A binder to this site has to satisfy two kinds of chemistry at once: charged side chains and exposed backbone that need polar partners, and, between them, a nonpolar surface of tryptophan, isoleucine and proline. The target was a bacterial type I restriction modification DNA specificity domain-containing protein, and the binder was a nanobody.

Target sequence: MSEWKEYKLGMLGWVITGKTPSKNNPVDWGNEIPFITPSDYKNYGKFARAADRNLSQIGVERLRNKILPPNSILVTCIGSDMGKVVMNKIGVITNQQINSIIPDSNLVLC

Starting nanobody: QVQLVESGGGLVQAGGSLRLSCAASGSISRIKWMGWYRQAPGKQRELVAAILVEGGTIYADSVKGRFTLSRDNAKNTVYLQMNSLKPEDTAVYYCNVVQNKEYWGQGTQVTVSS

Predicted complex (target, then binder):
Amino acid sequence: MSEWKEYKLGMLGWVITGKTPSKNNPVDWGNEIPFITPSDYKNYGKFARAADRNLSQIGVERLRNKILPPNSILVTCIGSDMGKVVMNKIGVITNQQINSIIPDSNLVLC
Amino acid sequence: QVQLVESGGGLVQAGGSLRLSCAASGSISRIKWMGWYRQAPGKQRELVAAILVEGGTIYADSVKGRFTLSRDNAKNTVYLQMNSLKPEDTAVYYCNVVQNKEYWGQGTQVTVSS
């Protein structure tokens, strides 16, 4: 069973759950990378675009493990917008209501 | 699995220059963060410079204009050119790469004498 689980994860790419900066700390916010929440989806069609808020360089550094490269799949998994899907075309970070898949370009996904 | 090999540290007089390099090898895929941190004795490790997934660069305010970060994608290598070095730049410099998870180098000592 553990062998099956590891094989399946390797075929799907990397799954990233978003994260919101902890504490209300103004230094984390700025103009470096869009911070996407499900409420931003109302302005999107197929592709994620500008978000209401953006992270500063400090905020991006703190959340660097959560960076989504271009062409990731952003899926809303909690709340009234559950099941909505967009693709990003620039680097972004999302809140915890969004789970994303970073496709490995070397894998064939069915 | 990613291995990081750092080089280029050493002793230099204030005003001098050094060039650090960090070569990444192993299972390289979608690197989304690659750069340098430093830690001086008794201080917390701090960001020096990083290259983001789209090629944008971030520099700590204390090094802007003096340090330049560049990347050779063919070699999966990042370079930190450090000019106009000051004694306060003395630290162990660590390469940091984020891909599927976070990877760290073992560190290279930079010592700037006055």

All structures and binding effects described here were computed, and none was measured. Residues are numbered sequentially along each chain, without an antibody numbering scheme. Every replacement was in the binder, and each variant was compared with its parent, the best design up to that point. Only improvements were carried forward.

I'd call W33R, in CDR1, a heavy loser for predicted binding. The tryptophan had rested against target E61 and R64, whereas the arginine variant could not be placed reliably. Arginine might seem a good partner for E61, but it probably gave up a broad packing surface while bringing positive charge close to R64.

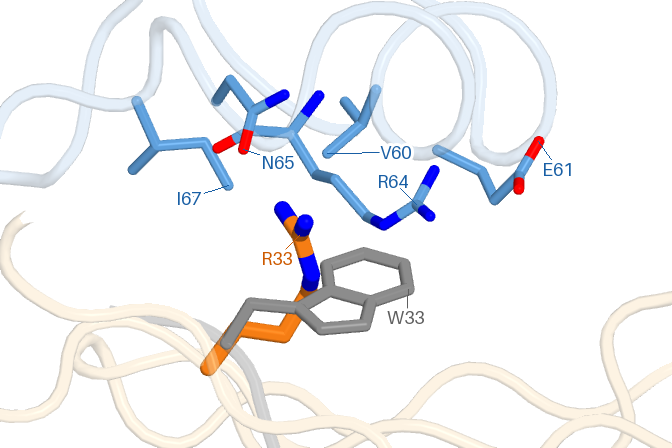
W33R is laid onto the parent's pose near target E61 and R64, with the old side chain gray, the new one orange and target residues blue. Here and below, any dashes link polar atoms that lie close in one sampled model; the text follows the consensus of the predictions, so the two can differ.

Predicted engagement of the target waned sharply with N96R, in CDR3. The asparagine had hydrogen-bonded to target R64, and the variant had no convincing docked structure. A long cation likely fitted poorly where a small, neutral amide had met an arginine.

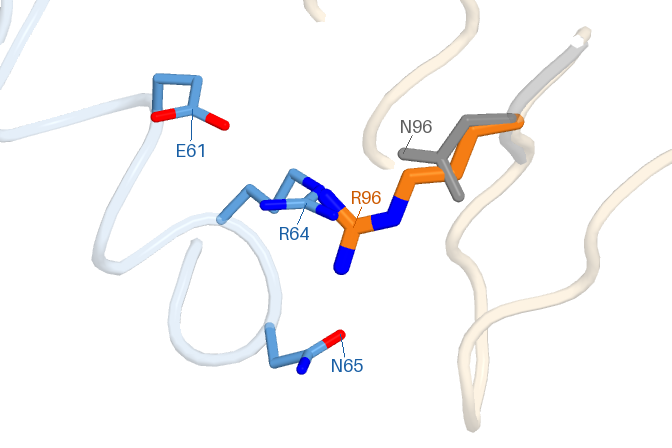
N96R is overlaid on the parent's pose beside target E61, R64 and N65.

With R30K, in CDR1, modelled binding came out weaker than for the parent. Arginine had lain against target W14 and P69 and hydrogen-bonded to the backbone of P70 and P103. Lysine kept only the P103 bond. Since the charge was conserved, arginine's flat, hydrogen-bonding guanidinium group appeared to matter.

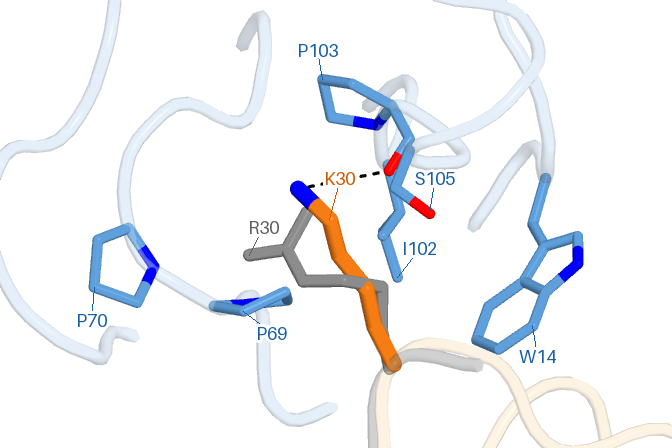
R30K is shown among target W14, P69, P70 and P103.

I'd call Y59F, in CDR2, a loser for predicted binding. It removed a hydroxyl, but both rings only grazed target Q57, so the contacts did not explain the loss.

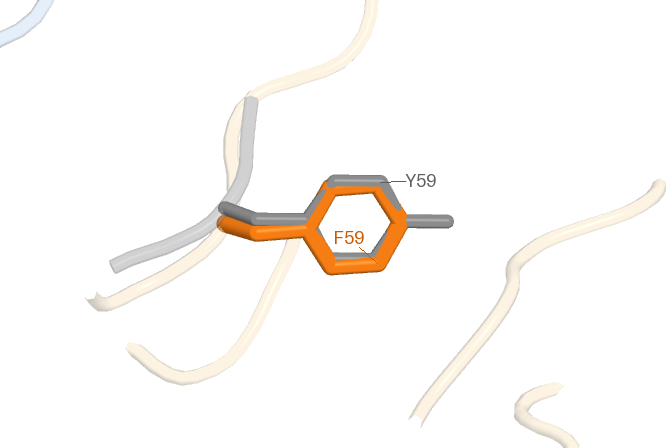
Y59F is shown with no target residue near enough to draw.

Computed engagement intensified with L52T, in CDR2. Leucine had touched target E32 and I33, while threonine made no lasting contact, and binder V53 also lost its packing against target P70. Lost contacts do not explain a gain, though removing a nonpolar group from beside the E32 carboxylate may have helped. This variant became the parent.

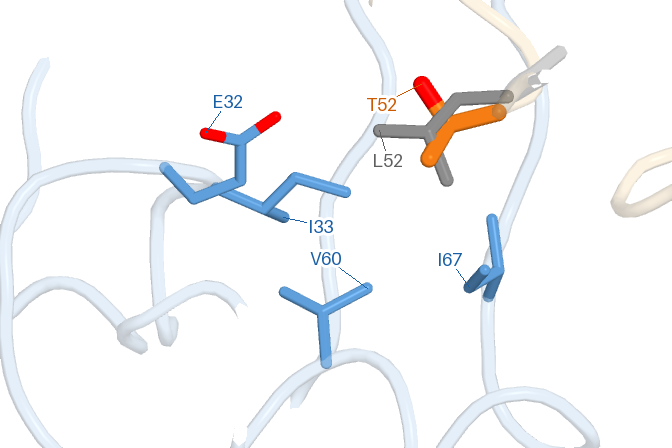
L52T is shown with target E32, I33, V60 and I67.

With S29H in CDR1 and N96Y, V98Q and E102H in CDR3, predicted binding came out far weaker. In the parent, binder S29 had met target W14 and the S105 backbone. The other three had converged on target R64: N96 by a hydrogen bond, V98 by packing that extended to target N65, and E102 by a salt bridge. No dependable arrangement emerged for the variant. Disruption around R64 was a plausible cause, but no single replacement could be blamed.

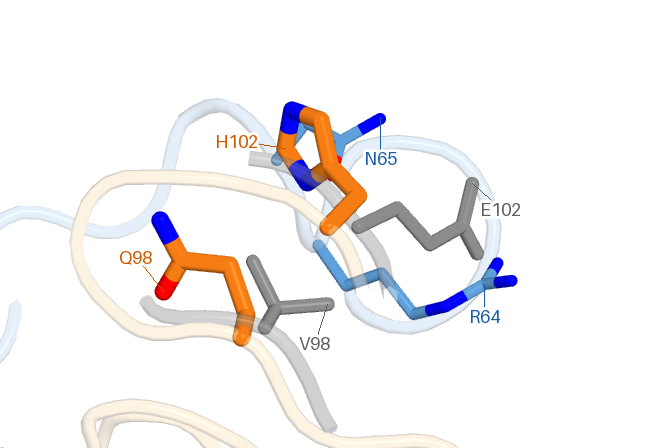
E102H and V98Q are laid onto the parent's pose near target R64 and N65.

I'd count E54G, in CDR2, as a large predicted loss. Glutamate had packed against target I90 and G91 and hydrogen-bonded to the G91 backbone, which glycine scarcely reached. Packing also disappeared between binder Y37 and target R64, and between binder V53 and target I67. In this parent, the loop seemed to lose an anchor with nothing to compensate.

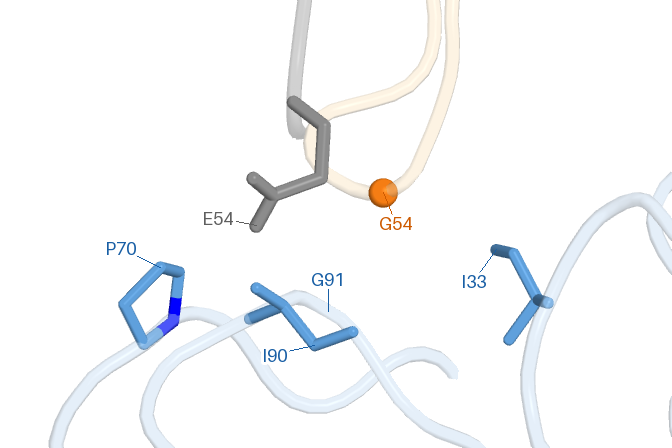
E54G is shown beside target P70, I90 and G91.

Modelled engagement persisted essentially unchanged with S29V, in CDR1. Valine kept the contact with target W14 and exchanged serine's hydrogen bond to the target S105 backbone for packing against D104. Either the trade was even or the bond contributed little, and serine stayed.

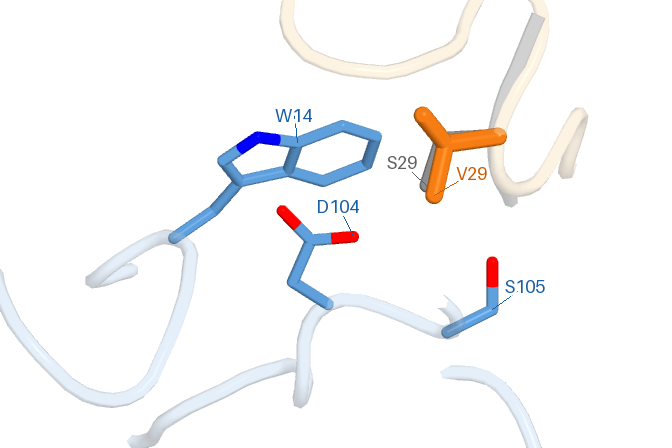
S29V is shown with target W14, D104 and S105.

With K32R, in CDR1, computed binding came out stronger than for the parent. Both residues hydrogen-bonded to the backbone of target N65 and I67, but the packing shifted from those residues to target P69 and I102. Arginine's longer reach and flat tip probably let it cover nonpolar surface while still satisfying the backbone. K32R joined L52T in the parent.

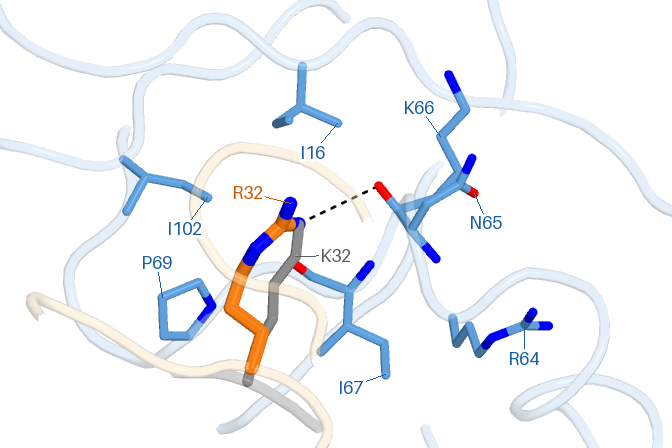
K32R is shown among target N65, I67, P69 and I102.

I'd call N100R, in CDR3, neutral for predicted binding. Either side chain leaned on target W14. Elsewhere, binder S29 left W14, and binder R30 lost its packing with target P69 and its bond to the P70 backbone, apparently at little net cost. The parent stayed as it was.

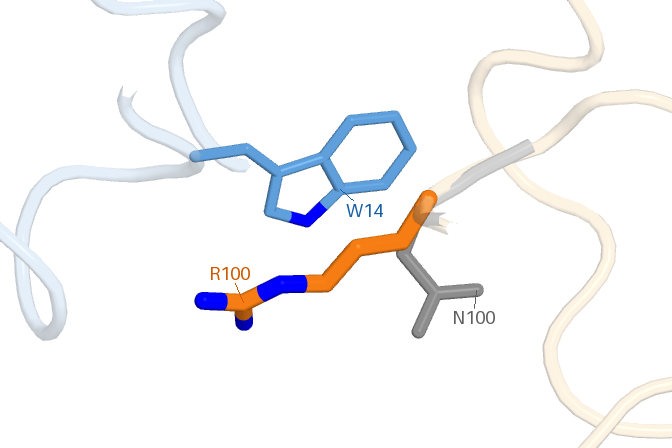
N100R is shown next to target W14.

Predicted engagement fell steeply with R30D, in CDR1. In this parent, arginine had spanned target W14, P69 and I102 and bonded to the P70 backbone. Aspartate merely brushed target W14, I102 and P103, and binder Q99 lost contact with W14 too. A short acid cannot donate hydrogen bonds to backbone carbonyls, which may be why it cost more than lysine had.

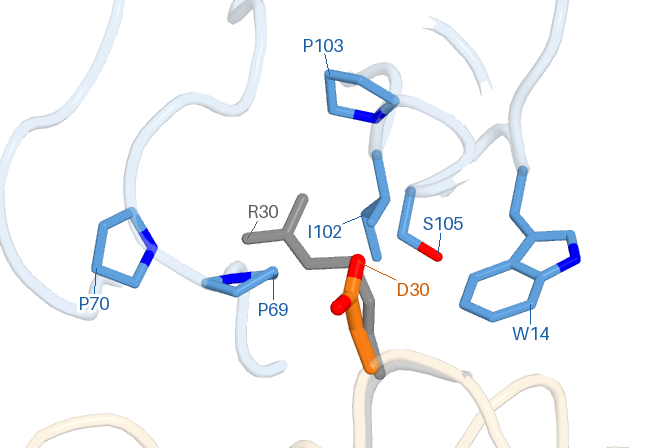
R30D is shown with target W14, P69, P70, I102 and P103.

With N96W, in CDR3, modelled binding came out far weaker. The parent's hydrogen bond to target R64 gave way to a complex too uncertain to interpret. Taken with N96R and the combination containing N96Y, this suggested a position with little room for bulk.

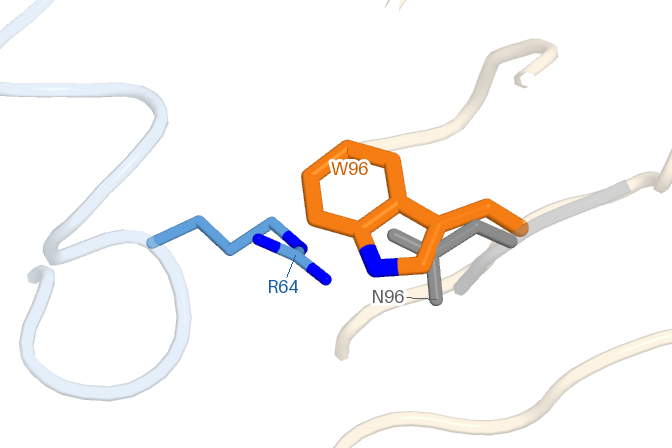
N96W is overlaid on the parent's pose beside target R64.

I'd call E102R, in CDR3, a major loser for computed binding. Glutamate had formed a salt bridge with target R64, and the variant found no trustworthy orientation. Reversing the charge presumably turned attraction into repulsion.

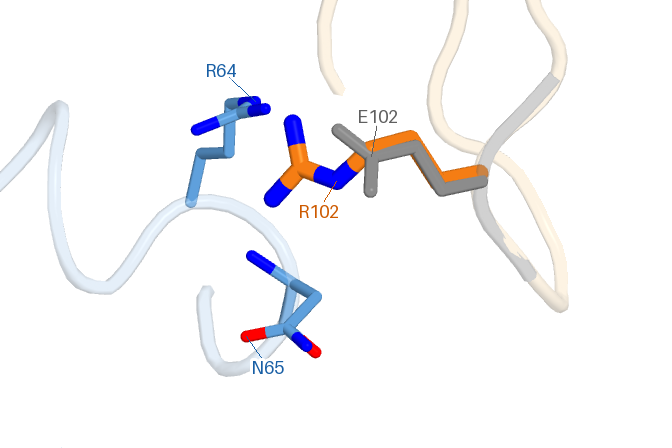
E102R is laid onto the parent's pose near target R64 and N65.

Predicted engagement waned with E54L, in CDR2. Leucine sat against target I33 and G91 instead of I90 and G91, and the backbone hydrogen bond was gone. Binder S29 left target W14, while binder R30 traded its target P69 and P70 contacts for packing and a salt bridge with D104. The loss was milder than with glycine, perhaps because leucine retained some packing.

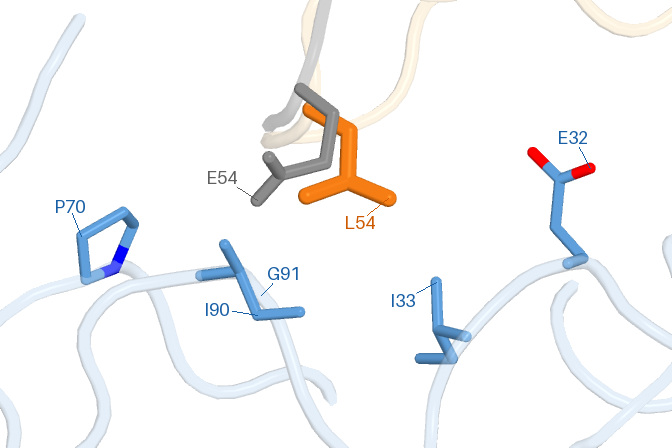
E54L is shown among target I33, I90 and G91.

With T57K, in CDR2, computed binding came out about equal to the parent's. Both side chains only skimmed target Q57, so the added charge apparently found no partner, and threonine was retained.

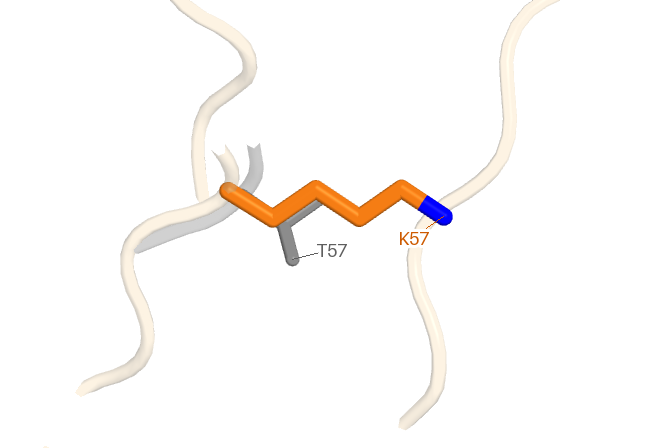
T57K is shown with no target residue close enough to include.

I'd judge V53P, in CDR2, a severe predicted loss. Valine had nestled against target I67 and P69, while the proline variant's placement was uncertain. Proline restricts the backbone and removes an amide hydrogen, so it may have distorted the loop.

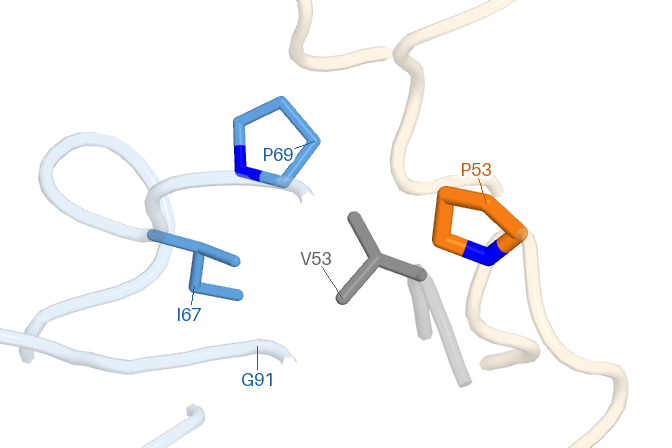
V53P is overlaid on the parent's pose near target I67, P69 and G91.

With T52K, V53S and E54G in CDR2 and N100R in CDR3, predicted engagement intensified, and all four were kept. Where threonine had lacked a steady partner, binder K52 lay along target E32 and formed a salt bridge with it, and binder I58 gained contact with E32 as well. Binder S53 kept target P69 but gave up I67, binder G54 exchanged glutamate's packing and hydrogen bond for glancing contact with target P70 and G91, and binder R100 stayed on target W14. Binder S29 and R30 lost the same contacts as with N100R alone.

Since E54G alone had been very harmful in an earlier parent and N100R neutral, context evidently mattered. The new salt bridge may have replaced the anchor at position 54, but neither T52K nor V53S was tried alone, so the credit belonged to the combination.

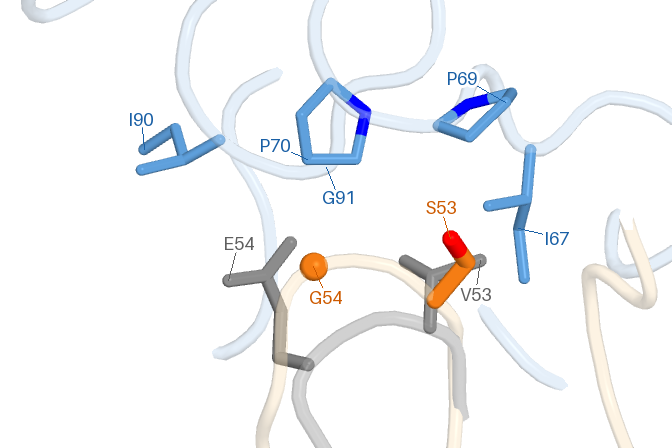
V53S and E54G are shown with target I67, P69, P70, I90 and G91.

This last variant was the best overall, with a confidently modelled interface and predicted binding far better than the starting nanobody's. It differed from the start by K32R, L52K (by way of threonine), V53S, E54G and N100R.

Final nanobody: QVQLVESGGGLVQAGGSLRLSCAASGSISRIRWMGWYRQAPGKQRELVAAIKSGGGTIYADSVKGRFTLSRDNAKNTVYLQMNSLKPEDTAVYYCNVVQRKEYWGQGTQVTVSS

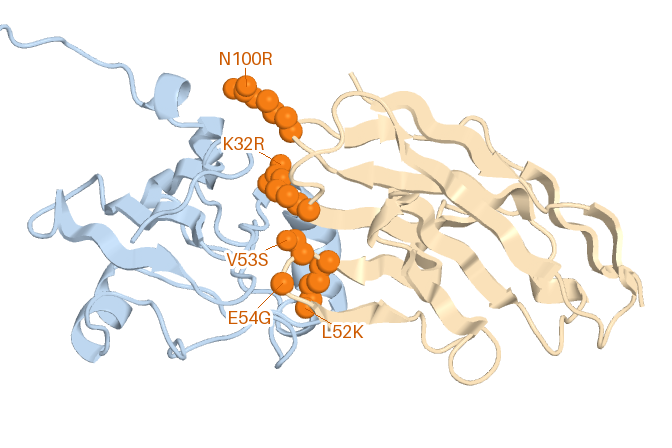
The whole final complex is shown with the target pale blue, the binder pale orange and side chains that differ from the start as orange spheres.

The predictions favored, first, a close fit around target E61 and R64: aromatic W33, small polar N96 and acidic E102 on the binder, accompanied by Y37, L47 and V98, which were never varied alone. Second, they favored arginine over lysine at binder positions 30 and 32, where it combined backbone hydrogen bonds with packing across target W14, P69 and I102. In the final design, binder R30 also paired with target D104, while binder Q99 and R100 touched W14. Third, they favored a CDR2 with lysine at 52 facing target E32, together with small residues at 53 and 54. Without that combination, glutamate was preferred at 54.

Binder positions 29, 57 and 100 tolerated the single replacements tried. The predictions argued against arginine at 33, 96 or 102, bulk at 96, an acid at 30, proline at 53, and removal of the hydroxyl from binder Y59.